Side-chain replacements in a minibinder against bacterial hemerythrin

The target was a bacterial hemerythrin: MTGIDLMISEHDLIERMLKVMRQASLKLVNSGEINYDDFYAMADFVKVYADEHHHAKEEKILFNRMVEELGETGRVIITHGMLVEHDLGRLHMAELKNALQMHREGTREAVIDVVASAVGYANLLSRHIDKENKMVYTYAQRGLCAQTLAQVDEACEAFEKVQAQKGVQQHYSELVAALEDKYSQ

The starting binder was: MINQEGLTKEEKEVLREYRPEIIEFLEDTFEVSGKKGKVSPEEFERLVEHMMEVGEEFALEEFRRQQ

Folding the sequences together gives this model.
């Protein structure tokens, strides 16, 4: 499995969680009640799996090579595009965590910010993933030389082994499945 | 750039559709990042042409694989 094929497969798990986030937000809208444990678990998935696991491989391994080797086009796509979108995702999650805390402390209107932040993240990330799968990864596969792609594959494999020793992949796959069971009913 | 002689009608259509996909990608990405209007038309066209040059054989290969 190539590093890019691996990253595409990780997008599948992330998309499943994005759907859960929308479903949990809808249930919150209908009931007026926040399940704090579930929203904190969603935020934890985003921080550890989507960001520290998936985006870290992109940023530290694939995107660095695209910036170094694909000229102005690579630099613009990554530094003015994909990295900015990663940072916007981080902002949505910081806003979600803040809104959850404010609501627990008695600020009733913070429920609006819980929904806005969770759905805002889901919408941003769904479009972001689509762009990576269709254009950014394609551009990398065709633009980077075979030696660079092999180095990316090797670095991704090494990263995966370290993360597997920590149980990251299994833990977050199980979390997504559990929340899907809870919210898809 | 791919020589279009010898391409089927369907293959020519794939290339014709690929360029707007690149344009949509760049426009959406610059909108999100707040860079829309800050990239000159000449710079935008260079980005489009470079992405076309790199990616058009891949677009044809994917189409052919799905046949």
């Amino acid at each position: 499995m190539t590093g890019i094929d691996l990253m595409i497969s990780e997008h599948d798990l992330i998309e499943r969680m994005l759907k859960v986030m929308r479903q949990a937000s809808l249930k919150l809208v209908n009931s007026g009640e926040i399940n704090y444990d579930d929203f904190y678990a969603m935020a934890d998935f985003v921080k550890v799996y989507a960001d520290e696991h998936h985006h870290a491989k992109e940023e530290k391994i694939l995107f660095n090579r695209m910036v170094e080797e694909l000229g102005e086009t690579g630099r613009v796509i990554i530094t003015h595009g994909m990295l900015v979108e990663h940072d916007l995702g981080r902002l949505h999650m910081a806003e979600l965590k803040n809104a959850l805390q404010m609501h627990r402390e008695g600020t009733r209107e913070a429920v609006i910010d819980v929904v806005a932040s969770a759905v805002g993240y889901a919408n941003l990330l769904s479009r972001h993933i689509d762009k990576e799968n269709k254009m950014v990864y394609t551009y990398a596969q065709r633009g980077l030389c075979a030696q660079t792609l092999a180095q990316v594959d090797e670095a991704c494999e090494a990263f995966e082994k370290v993360q597997a020793q920590k149980g990251v992949q299994q833990h977050y796959s199980e979390l997504v499945a559990a929340l899907e069971d809870k919210y898809s009913q | 750039m791919i020589n279009q002689e010898g391409l089927t009608k369907e293959e020519k259509e794939v290339l014709r559709e690929y360029r707007p996909e690149i344009i949509e990608f760049l426009e959406d990405t610059f909108e999100v990042s707040g860079k829309k209007g800050k990239v000159s038309p000449e710079e935008f066209e260079r980005l489009v042409e470079h992405m076309m040059e790199v990616g058009e054989e891949f677009a044809l290969e994917e189409f052919r694989r799905q046949q």

All structures and outcomes here were predicted by computation, and none was tested experimentally.

Our model estimated that T29I/H50D/F58Y boosted binding. On the binder's first helix, I29 gave up threonine's hydrogen bond to target K131 and packed against target I77 and H80 as well as G81. On the second helix, D50 kept the hydrogen bonds to target T73 and Y139, and Y58 stayed against target T138 and R142. The extra nonpolar packing may have helped, but no replacement was isolated. This variant became the current lead.

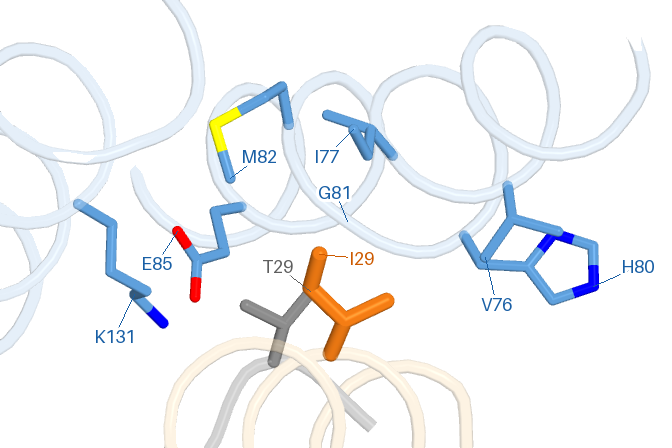
T29I near target I77, H80, G81 and K131, with the old side chain gray, the new one orange and target residues blue. Throughout, dashed lines are the polar contacts of just the one model drawn; the text goes by what most predictions agree on, which may be fewer bonds.

Introducing D28S/E43L/E61V was predicted to leave binding intact. Binder S28 hydrogen-bonded to target K131, and L43 replaced a like-charge approach to target E72 with packing, but V61 lost the salt bridge to target R142. These effects may have cancelled, and the lead stayed.

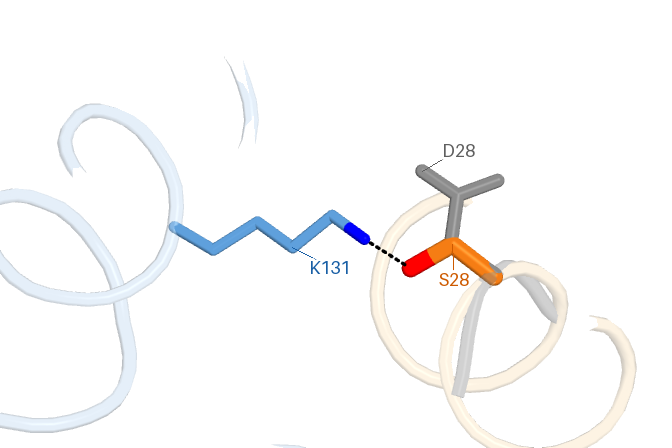
D28S beside target K131.

Introduced into the current lead, F30L/G55T produced a predicted gain in binding. Binder F30 had rested on target V76 and H80, whereas leucine only grazed V76. In the second helix, T55 reached target T138 and Y139, where glycine had made no lasting contact. Filling that space plausibly outweighed the lost packing, and both replacements were kept.

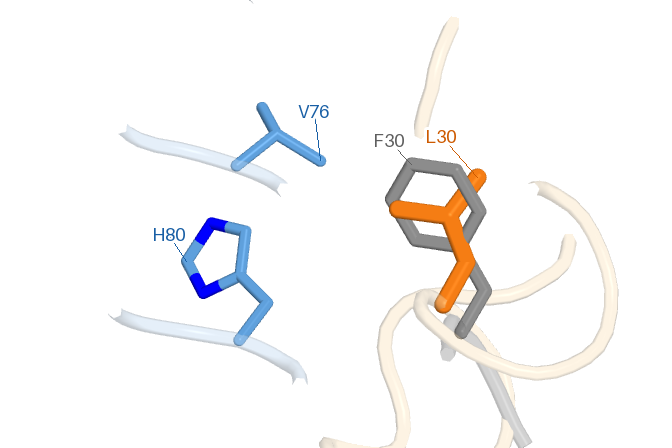
F30L beside target V76 and H80.

With D28E/L47K, the complex was expected to form as readily as before. Binder E28 preserved the salt bridge to target K131, and K47 still lay against target T73 and V76, though no longer E72. Lysine's long hydrocarbon stem probably stood in for leucine. Neither replacement was kept.

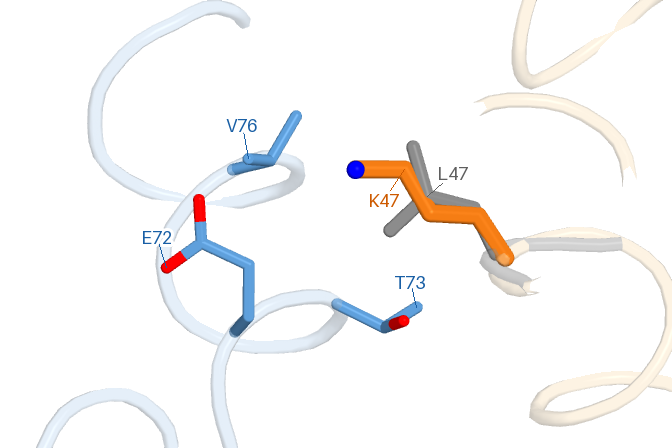
L47K beside target E72, T73 and V76.

Our model estimated that D28R/S33A/D50E sharply diminished binding, and the variant was dropped. It could not be placed reliably on the target, so the cause remained uncertain. Arginine put a positive charge where binder D28 had paired with target K131, alanine altered a contact with target H80, and glutamate lengthened a side chain hydrogen-bonded to target T73.

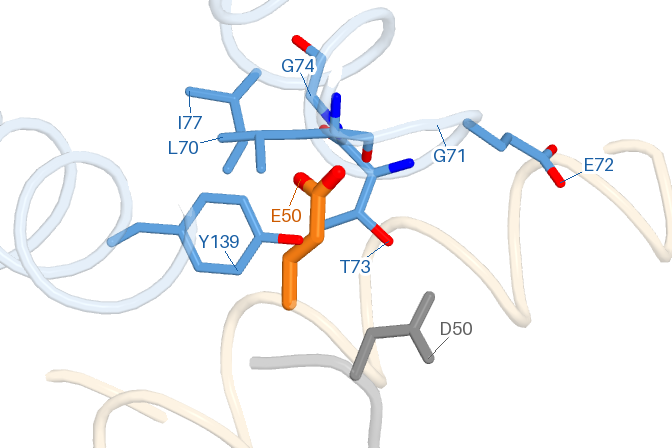
D50E laid onto the earlier design's pose, near target E72, T73 and Y139.

Introducing P20A/S33G/K35L was predicted to raise binding. Binder S33 had leaned on target H80, while G33 formed a backbone-to-backbone hydrogen bond with it, perhaps because glycine allowed a closer approach. In the binder's loop, L35 packed against H80 as lysine had. Binder A20 made no steady contact, though removing proline may have stabilized the first helix. All three went into the lead.

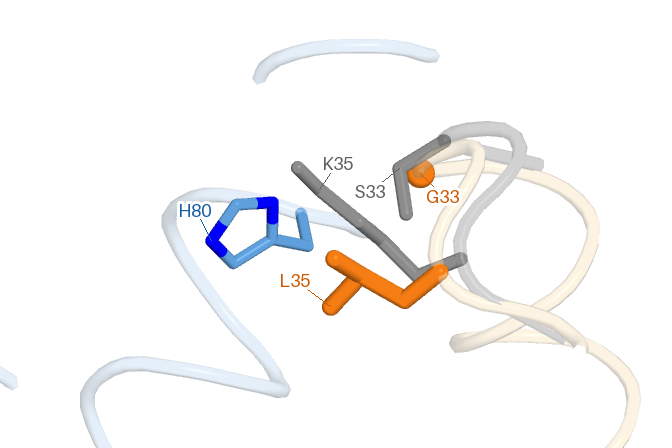
K35L and S33G beside target H80.

Introduced into the current lead, I22V/F25Y/L26M produced no net change in modelled binding. Binder V22 stayed on target M135. Y25 left target I77 and V136 and hydrogen-bonded to target D130, while binder M26 packed against target I77 and M135. This looked like an even trade, and the lead stood.

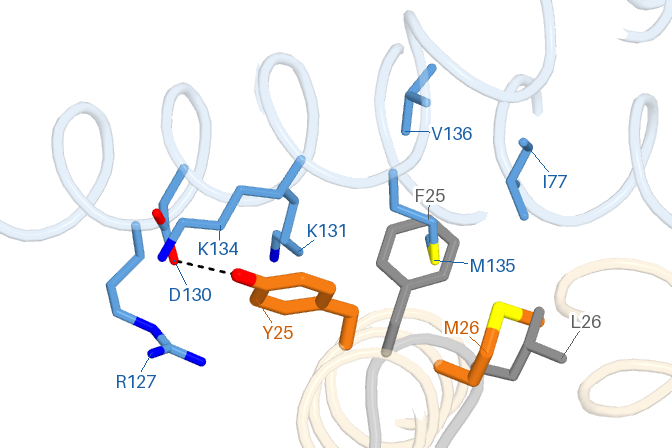
F25Y and L26M near target I77, D130, K131 and M135.

After V54T/E61D, the complex was expected to form about as readily. Binder T54, similar in shape to valine, kept its packing on target Y139 and R142. The shorter D61 lost the salt bridge to R142, again suggesting that this pair was dispensable. The variant was not adopted.

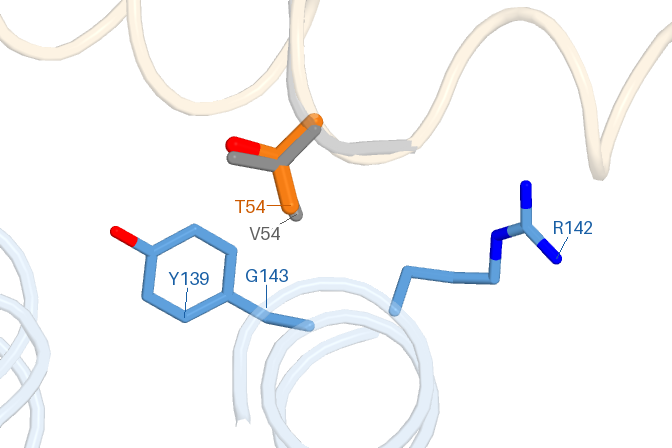
V54T beside target Y139, R142 and G143.

Our model estimated that L35Y/M51K/E57P greatly diminished binding, and no dependable pose emerged. Binder M51 had sat among target I77, M135 and Y139, a nonpolar site likely to disfavor lysine's charge. Proline may also have disrupted the second helix, and tyrosine added bulk by target H80. These effects could not be separated, and all three were discarded.

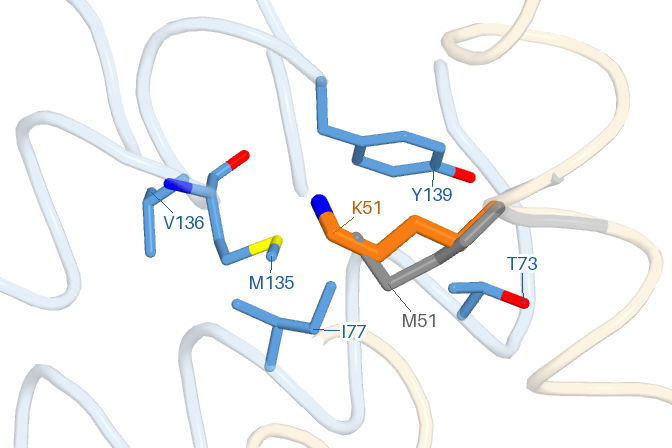
M51K laid onto the earlier design's pose, near target I77, M135 and Y139.

Introducing E21D/I22G/T55V was predicted to lower binding. Binder D21 gained a salt bridge to target K134 but approached the like-charged D130. G22 lost most of isoleucine's contact with target M135, and V55 packed on M135 instead of target T138 and Y139. Lost packing and a glycine-loosened helix were plausible causes. The lead was unchanged.

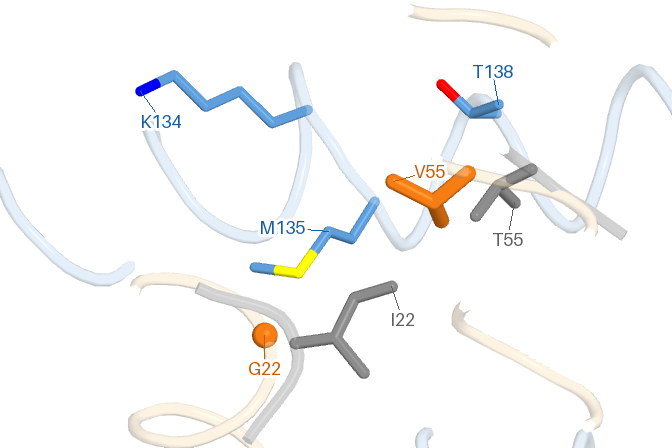
T55V and I22G near target K134, M135 and T138, with the old binder laid onto the new pose.

Introduced into the current lead, Y18Q/L26W/D28A produced a predicted loss in binding and was set aside. Binder position 18 remained peripheral, and W26 gained packing on target T73, V76 and I77. However, A28 lost the salt bridge to target K131, and binder I29 and V32 lost contacts, so the bulky tryptophan may have displaced its neighbors.

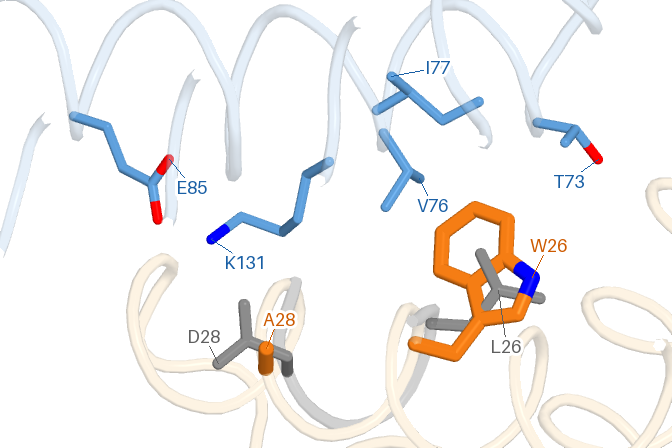
L26W and D28A near target T73, V76, I77 and K131.

With G33S/D50N/T55L, the complex was expected to form just as readily. Binder S33 traded the backbone hydrogen bond with target H80 for packing, and N50 bonded to target T73 but not Y139. L55 added target R142 to its contacts with T138 and Y139, possibly compensating. The lead stayed as it was.

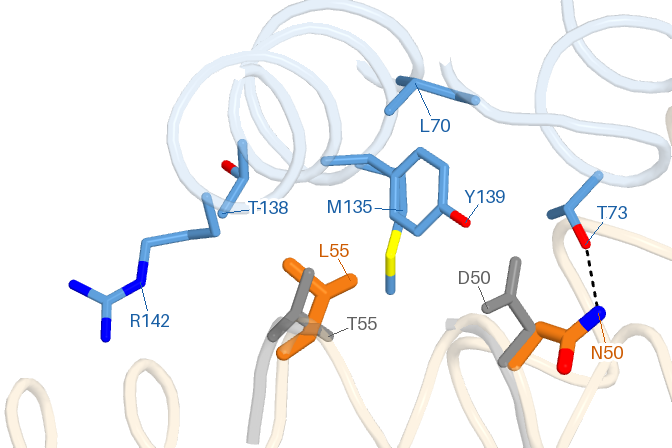
T55L and D50N near target T73, T138, Y139 and R142.

Our model estimated that V32Y/L47T severely diminished binding. Binder V32 had fitted against target G81, V84 and E85, whereas tyrosine reached to target E85, L88 and L124, and binder G33 lost its backbone bond to target H80. T47 kept target T73 and added V76. The ring was probably too large for valine's site, though it was not tested alone. Neither replacement was kept.

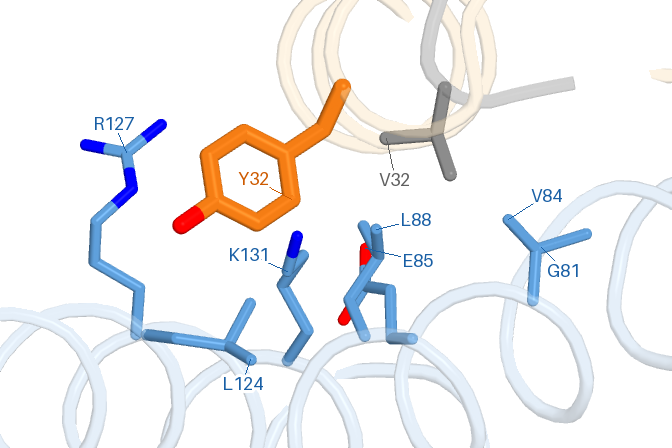
V32Y near target G81, V84, E85, L88 and L124.

Introducing D50F/V54A was predicted to leave binding intact. Binder F50 only brushed target T73 and Y139, losing both hydrogen bonds, and A54 kept Y139 but not target R142. A new backbone hydrogen bond between binder L47 and target T73 may have offset this. The lead was retained.

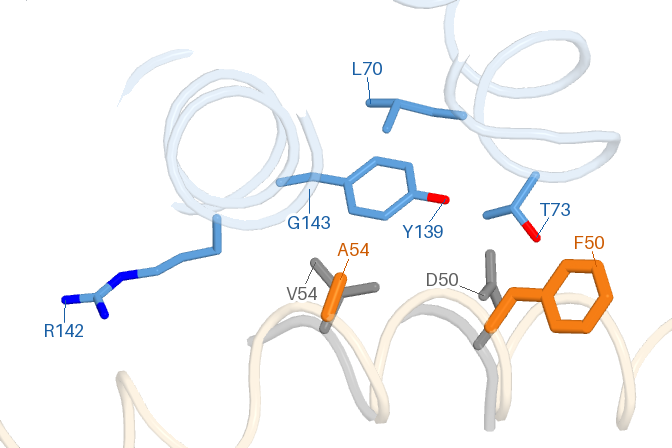
V54A and D50F near target T73, Y139 and R142.

Introduced into the current lead, L35K/V54L produced a loss in computed binding and was dropped. Binder K35 still lay against target H80, while L54 kept target Y139 but exchanged R142 for G143. These modest contact changes did not clearly explain the loss.

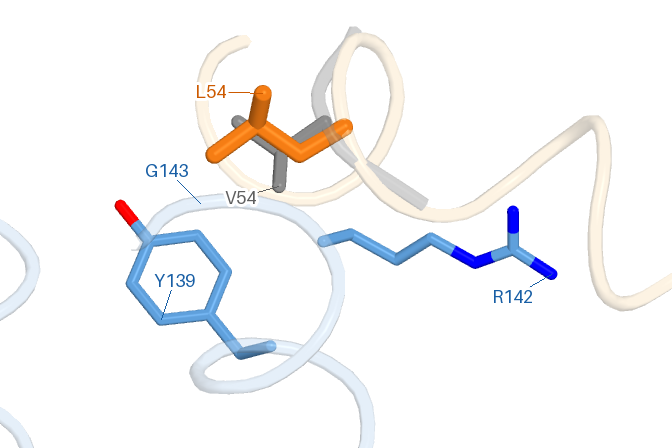
V54L beside target Y139, R142 and G143.

After F25Y/I29M/L30G, the complex was expected to form less readily. Binder Y25 again turned toward target D130, M29 left target V76 and reached I77, M82 and M135, and the G30 backbone hydrogen-bonded to target E85. The pose shifted and binder V32 lost target G81 and V84, which may have cost more than the new contacts supplied. The variant was not kept.

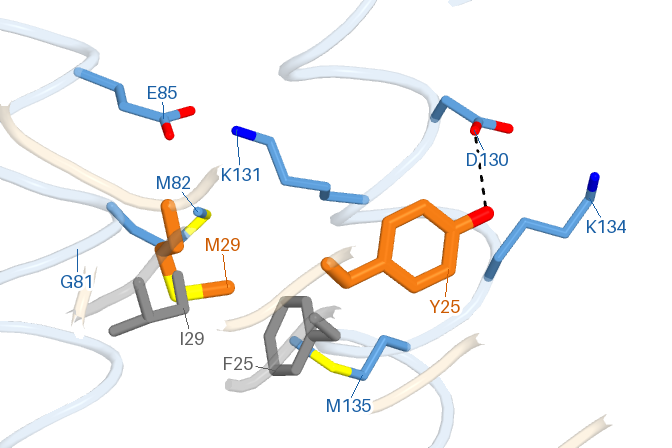
I29M and F25Y near target G81, M82, D130 and M135.

The best design overall carried P20A/T29I/F30L/S33G/K35L/H50D/G55T/F58Y and was predicted to bind far better than the start, with a confidently modelled interface: MINQEGLTKEEKEVLREYRAEIIEFLEDILEVGGLKGKVSPEEFERLVEDMMEVTEEYALEEFRRQQ

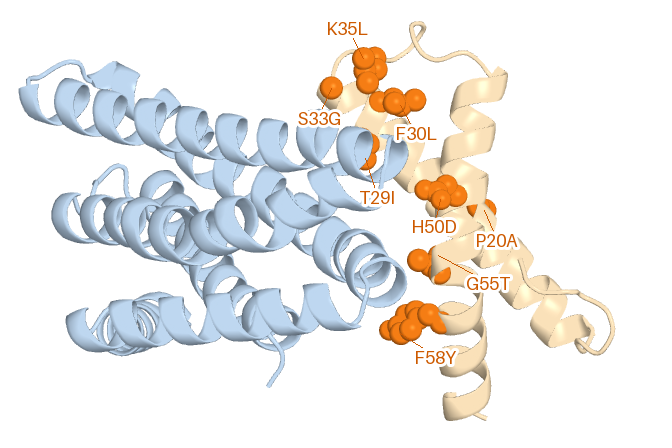
The final complex, with the target pale blue, the binder pale orange and side chains differing from the start as orange spheres.

For this target, the predictions favored closely fitted, mostly nonpolar packing from both binder helices. On the first, I22 and F25 covered target M135, I29 met target V76 and G81, and compact V32 sat on target G81, V84 and E85. Binder G33 and L35 engaged target H80, although a variant with S33 did as well. On the second helix, hydrophobic M51 joined target I77, M135 and Y139, while a small residue at 54, threonine or leucine at 55 and an aromatic at 58 covered target T138, Y139 and R142.

Polar contacts appeared more negotiable, since variants held level without the salt bridges of binder D28 or E61 or the hydrogen bonds of D50. The predictions argued against a large ring at binder position 32, positive charge at 28 or 51, extra bulk such as W26 or L54, glycine at 22 or 30, and proline within a helix, though each was seen only alongside other replacements.